# Editing a minibinder against an archaeal enoyl-CoA hydratase/isomerase family protein

Target sequence: MCHLRVASRGSLFGHPEIRFGACPLFFPYLTLVGRGKALELVLNTGTRETYISSEEAYRLNILNKLVEKGEVLDAAIKMAKQIVQSPEFAVSQLIHVNNLFLDQVEKFDAEIDYILGDMKTLLNK

Starting binder: SPSYEIHIQVMDENNKIYVLTVDSNGNMDLPVLADDDDDDDSEESVLAKYPRRLHNSREIHRSMRQ

Here is the predicted structure of the unmutated complex.
Amino acid sequence: MCHLRVASRGSLFGHPEIRFGACPLFFPYLTLVGRGKALELVLNTGTRETYISSEEAYRLNILNKLVEKGEVLDAAIKMAKQIVQSPEFAVSQLIHVNNLFLDQVEKFDAEIDYILGDMKTLLNK
Amino acid sequence: SPSYEIHIQVMDENNKIYVLTVDSNGNMDLPVLADDDDDDDSEESVLAKYPRRLHNSREIHRSMRQ
């Protein structure tokens, strides 16, 4: 999971893997949208009819920025340039504090290891 | 060496997912294609992509923590 997320209008988000017994990642969503929506995203977006739009992902605070078609890379570059203009020590401290917070509430590596171990034989053939 | 990196996930109108990385010195790598979600929702296609998607997610997560 990245620090920030930018998408264009017209994108759709979903997890078809749930229909075939593969588990979408839960903890990345949990930290962004809360438990109820995170469960909905991992359990009930397996068909195109249940995918969510970029507009809905923005409303849910999954996306930091929603832009028009063709503008997404330039928007991300602009965001990156603005962040690095701030004093380095302050940005570095905020990234560190974010990582301390995630260590308390997110077990991302443990989730990946649990899921990947179960699927490794099936998917590496 | 840089004291931090920022990772920005970029999803375009063609459902291609890139990661843009910028460091504290202002250096940016070329955006890295992390996923290319075509219209093929068949079991074979979805399961073929799944381990790479997990691996990429782990690498991004570990890179953010370093």
């Amino acid at each position: 999971m990245c620090h920030l997320r930018v998408a264009s209008r017209g994108s759709l988000f979903g997890h078809p893997e749930i229909r075939f017994g593969a588990c979408p990642l839960f903890f990345p969503y949990l930290t962004l949208v809360g438990r109820g929506k995170a469960l909905e995203l991992v359990l009930n977006t397996g068909t195109r009819e249940t995918y969510i739009s970029s507009e809905e992902a923005y409303r849910l605070n999954i996306l930091n920025k929603l832009v028009e078609k063709g503008e997404v890379l330039d928007a991300a570059i602009k965001m990156a340039k603005q962040i690095v203009q701030s004093p380095e020590f302050a940005v570095s401290q905020l990234i560190h504090v974010n990582n301390l917070f995630l260590d308390q509430v997110e077990k991302f590596d443990a989730e990946i290891d649990y899921i990947l171990g179960d699927m490794k034989t099936l998917l590496n053939k | 060496s840089p004291s931090y990196e920022i990772h920005i996930q970029v999803m375009d109108e063609n459902n291609k997912i890139y990661v843009l990385t910028v460091d504290s010195n202002g250096n940016m790598d070329l955006p890295v294609l992390a996923d290319d979600d075509d219209d093929d929702d068949s079991e074979e296609s979805v399961l073929a992509k799944y381990p790479r998607r997990l691996h990429n997610s782990r690498e991004i997560h570990r890179s953010m923590r370093q």

Every structure and binding effect described here is a computational prediction, not a measurement.

## Y4T, H7S, D40Y, Y50V

Problem: How does this mutant compare with the starting binder?

Solution: Predicted affinity decreases, so the start remains the current lead. In the binder's helix, V50 loses tyrosine's packing and its hydrogen bond to the target's C23 backbone, while loop residue T4 leaves target V84, E88 and V91. These losses may outweigh new hydrogen bonds from S7 to target H3.

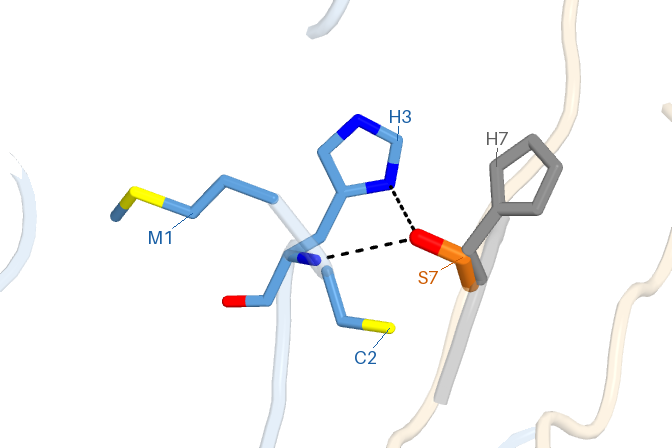
H7S beside target M1, C2 and H3, with the old side chain gray, the new one orange and target residues blue. Throughout, dashed lines are the polar contacts of just the one model drawn; only those that persist from model to model count as bonds in the text.

## Q9R, D12Q, L47K

Problem: What does this shift toward positive charge do?

Solution: Predicted affinity is far lower. Strand residue R9 keeps glutamine's contacts, but Q12 loses a backbone hydrogen bond to target S11. Helix residue K47 leaves target F20, whose nonpolar ring probably suits leucine better.

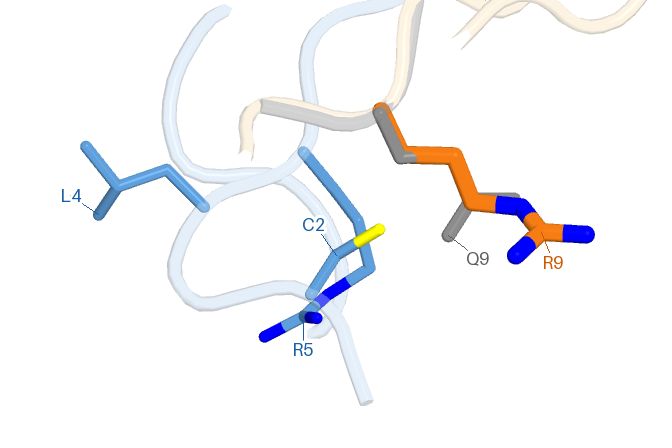
Q9R with target C2, L4 and R5.

## Y4I, S24R, D39L, L54I

Problem: Where does this mutant rank?

Solution: It scores about level with the current lead and is set aside. Binder R24 forms a salt bridge with target E88, and I54 adds target I112. Reduced packing at binder position 4 may offset these gains.

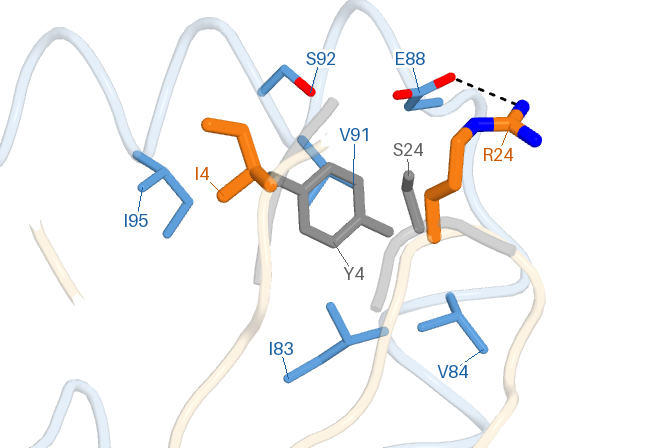
Y4I and S24R near target V84, E88 and S92.

## I6Y, V19I, L47W, M64W

Problem: How do four larger side chains fare?

Solution: The mutant is a poorer predicted binder. Strand residue Y6 adds target H3, but the helix tryptophans lose the packing against target F20 and M1 to H3. The binder shifts, suggesting that the bulk fits badly.

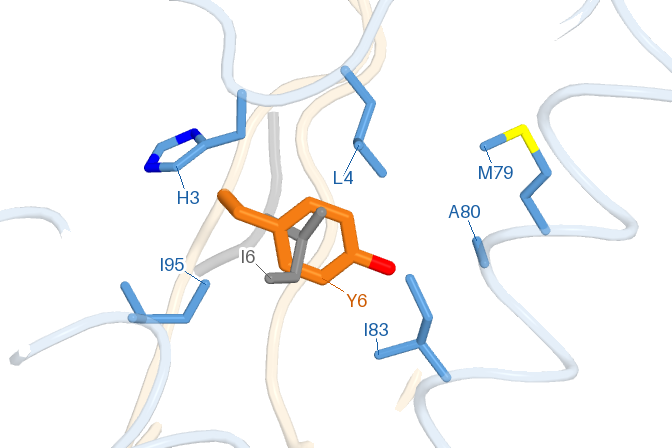
I6Y among target H3, I83 and I95.

## S3L, E13R, L47F, L54W

Problem: What follows from these loop and helix edits?

Solution: The mutant is expected to be a weaker binder. In the loops, L3 loses serine's hydrogen bond to target E88, and R13 bonds to the target backbone at R9 instead of G70. Neither new aromatic ring holds a steady contact, so the helix may fit better with leucines.

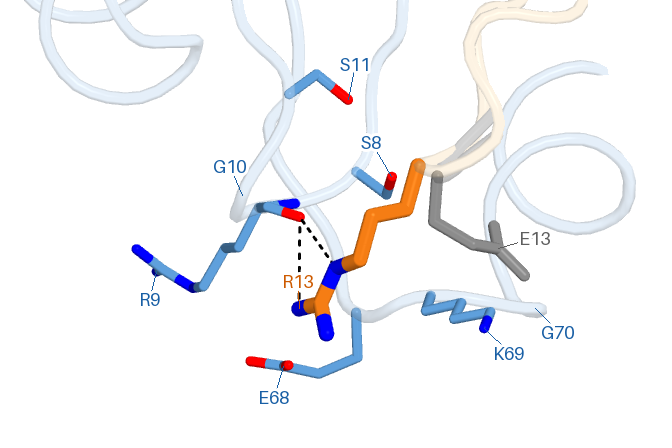
E13R beside target S8, R9, K69 and G70.

## Y4E, I6F, D41K, M64S

Problem: How does predicted affinity respond to this combination?

Solution: It decreases, although binder F6 touches more residues and E4 bonds to target H96. Reversing the charge at loop position 41 removes a salt bridge with target R48, and little S64 gives up methionine's packing. Either loss could contribute.

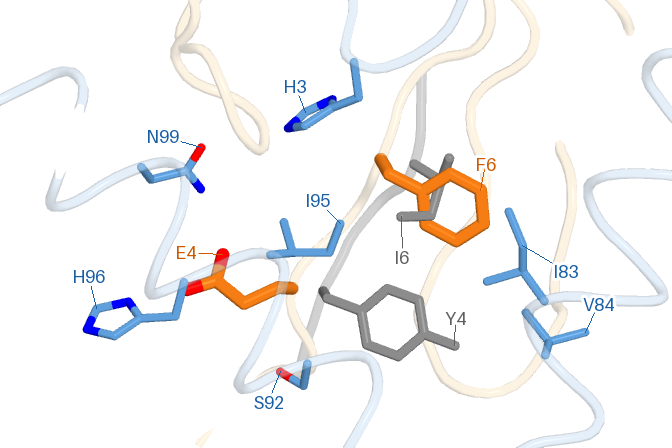
Y4E and I6F near target I83, S92, I95 and H96.

## M11Y, E13V, V46A, L47I

Problem: How does this mutant compare with the current lead?

Solution: It scores below it. Binder Y11 preserves backbone pairing with target V6 and S8, but helix residues A46 and I47 both lose target F20. Binder Y50 also sheds contacts, suggesting a loosened helix.

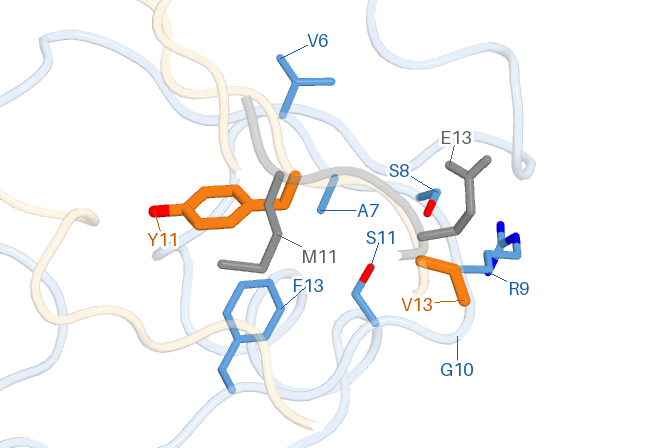
M11Y and E13V with target A7, S8, G10 and F13.

## I6M, D12M, E43K

Problem: What do two methionines and a charge reversal bring?

Solution: Predicted affinity is lower. In the binder's strand, M6 trades target I95 for H3 and A80, and M12 exchanges a hydrogen bond for packing. Helix residue K43 loses target F20. With the whole binder shifting, no single cause stands out.

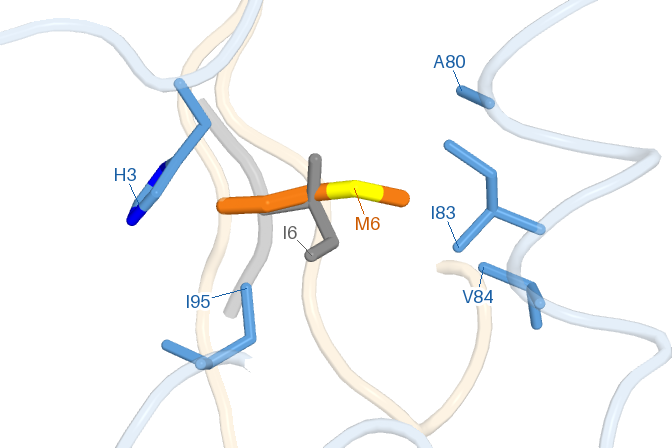
I6M among target H3, A80, I83 and I95.

## E5L, I8V, D38T, R58M

Problem: Does removing three charges and trimming a strand residue matter?

Solution: Predicted affinity is about unchanged, and the start stays the current lead. Binder V8 loses target M79 and A80, while M58 loses the salt bridge to target D113. Gains elsewhere, including binder L47 reaching target L122, may compensate.

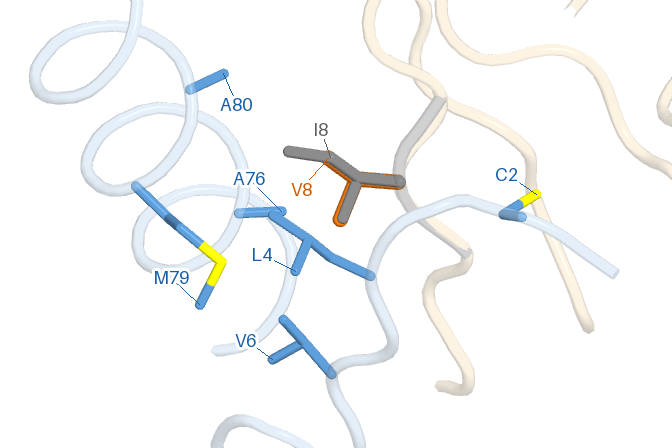
I8V beside target L4, A76, M79 and A80.

## I6V, H7F, M11T

Problem: What happens with these edits to the binder's first strand?

Solution: Predicted affinity increases, and this mutant becomes the current lead. V6 keeps target I83 and exchanges I95 for H3. F7 retains histidine's contacts, and T11 packs less but stays paired with the target's strand. The contacts do not explain the gain, though all three new residues generally favor strands and might stabilize this one.

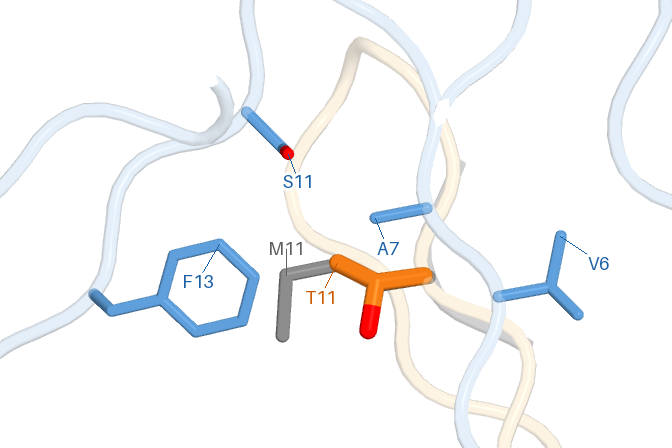
M11T with target V6, A7, S11 and F13.

## E5R, P51L, H55E, H61A

Problem: How do one strand edit and three helix edits fare?

Solution: The mutant is a better predicted binder and is carried forward as the current lead. Binder L51 adds target M119, and L47 now reaches target M119 and L123. A61 keeps target F108, while R5 and E55 only graze the surface. Replacing proline may steady the helix and improve nonpolar packing, but no edit is tested alone.

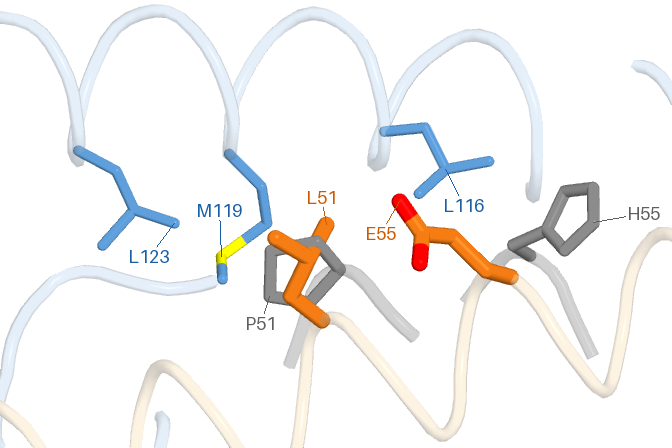
P51L and H55E near target L116, M119 and L123.

## V19F, D39W, R65M

Problem: What is the effect of these hydrophobic replacements?

Solution: Predicted affinity decreases. Strand residue F19 keeps target C2, and loop residue W39 rests against target R48 and Y51. At the helix end, however, neutral M65 cannot keep the salt bridge to target D109. That may matter, although binder R62 forms one instead.

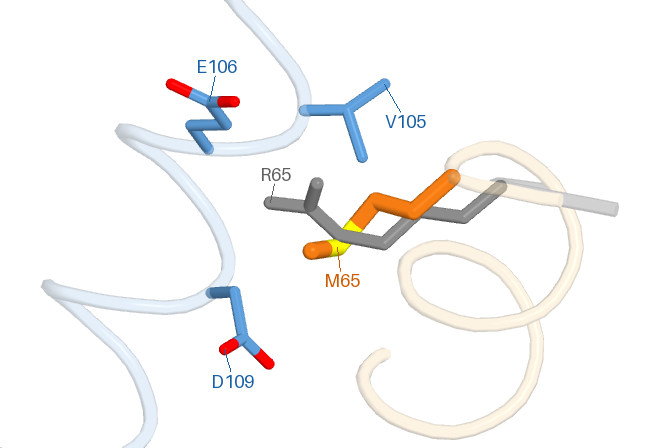
R65M beside target V105, E106 and D109.

## V6N, F7I, R65K

Problem: Where does this mutant stand against the current lead?

Solution: It scores far below it. Polar N6 withdraws from the target's hydrophobic I83, and I7 loses packing and backbone bonds with target H3, probably fraying the strand pairing. Binder K65 stays positive yet loses the salt bridge to target D109.

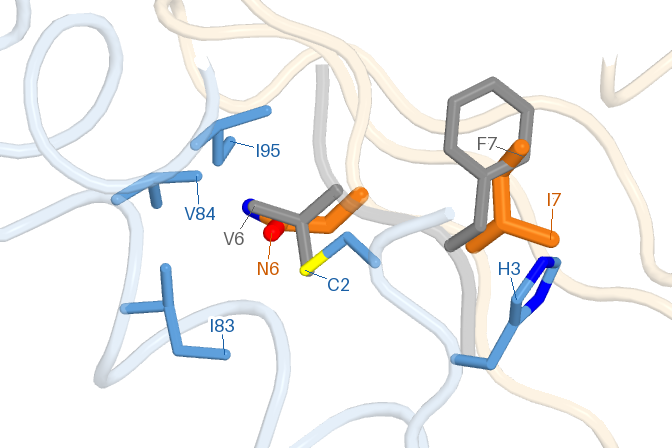
F7I and V6N with target C2, H3 and I83.

## V6F, E13Q, L47H

Problem: What comes of editing strand, loop and helix together?

Solution: A weaker binder is expected. F6 adds target A80 and V84, but Q13 loses a hydrogen bond to the target's G70 backbone. The more polar H47 abandons target F20, M119, L122 and L123, plausibly the larger cost.

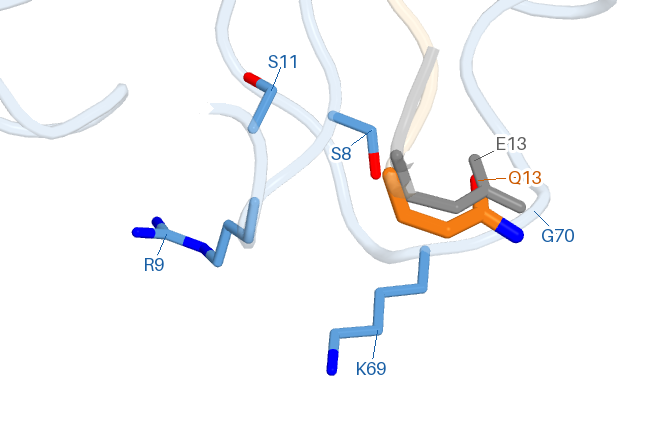
E13Q near target K69 and G70.

## V6I, V10I, Y50H

Problem: How do two isoleucines and a histidine affect predicted affinity?

Solution: It stays about the same, so the current lead stands. Binder H50 packs less than tyrosine but keeps the hydrogen bond to target C23 and adds one to E17. Strand residue I10 gains target L73 and A76, perhaps helping balance the loss.

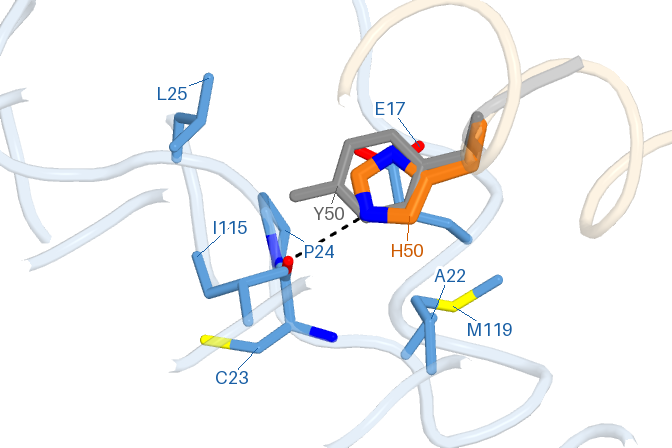
Y50H among target E17, C23 and M119.

## L20H, D23G, Y50I, R58H

Problem: What do these edits to the second strand and helix yield?

Solution: The mutant is a much poorer predicted binder. H20 loses target A76 and I77, I50 has no side-chain group to hydrogen-bond with target C23 and L25, and H58 loses the salt bridge to target D113. Glycine may also loosen the binder's strand. These effects cannot be separated.

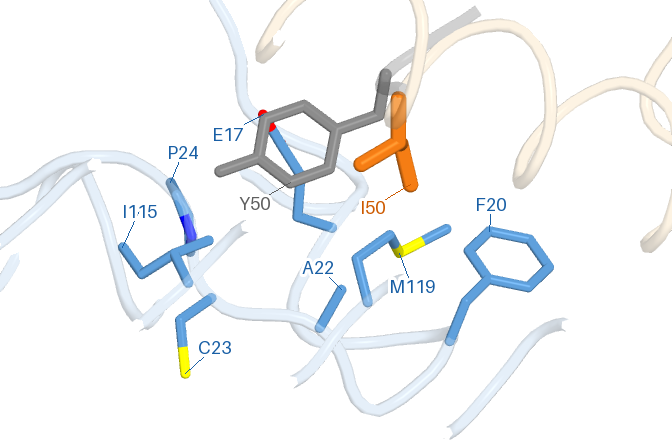
Y50I with target E17, C23, I115 and M119.

## The overall best design and what the target wants

The best predicted binder adds I6V, H7F, M11T, E5R, P51L, H55E and H61A to the start.

Final sequence: SPSYRVFIQVTDENNKIYVLTVDSNGNMDLPVLADDDDDDDSEESVLAKYLRRLENSREIARSMRQ

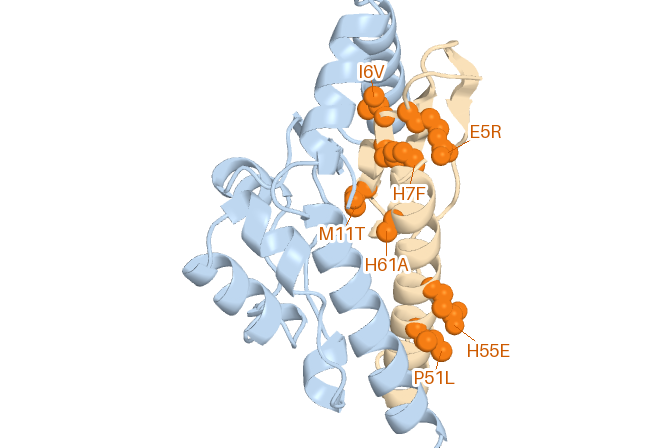
The final complex, with the target pale blue, the binder pale orange and side chains that differ from the start as orange spheres.

Because every mutant combines edits, preferences at single positions are inferences. The predictions favor a binder strand whose positions 7, 9 and 11 pair with the target backbone from H3 to S8. Valine or isoleucine suits binder position 6, with nonpolar residues at 8, 10, 20 and 22 covering the target helix from V72 to V84.

On the binder's helix, they favor V46 and L47 against target F20, L51 against target M119 and L123, and leucine or isoleucine at 54. Position 50 suits a ring that can hydrogen-bond to the target backbone, such as tyrosine or histidine. Binder D41 and R65 complement the charges of target R48 and D109.

The predictions argue against polar or large side chains at binder position 6, aliphatic ones at 50, and histidine at 20. Binder L47 is best left alone, since every replacement tried loses its packing and belongs to a poorer predicted binder.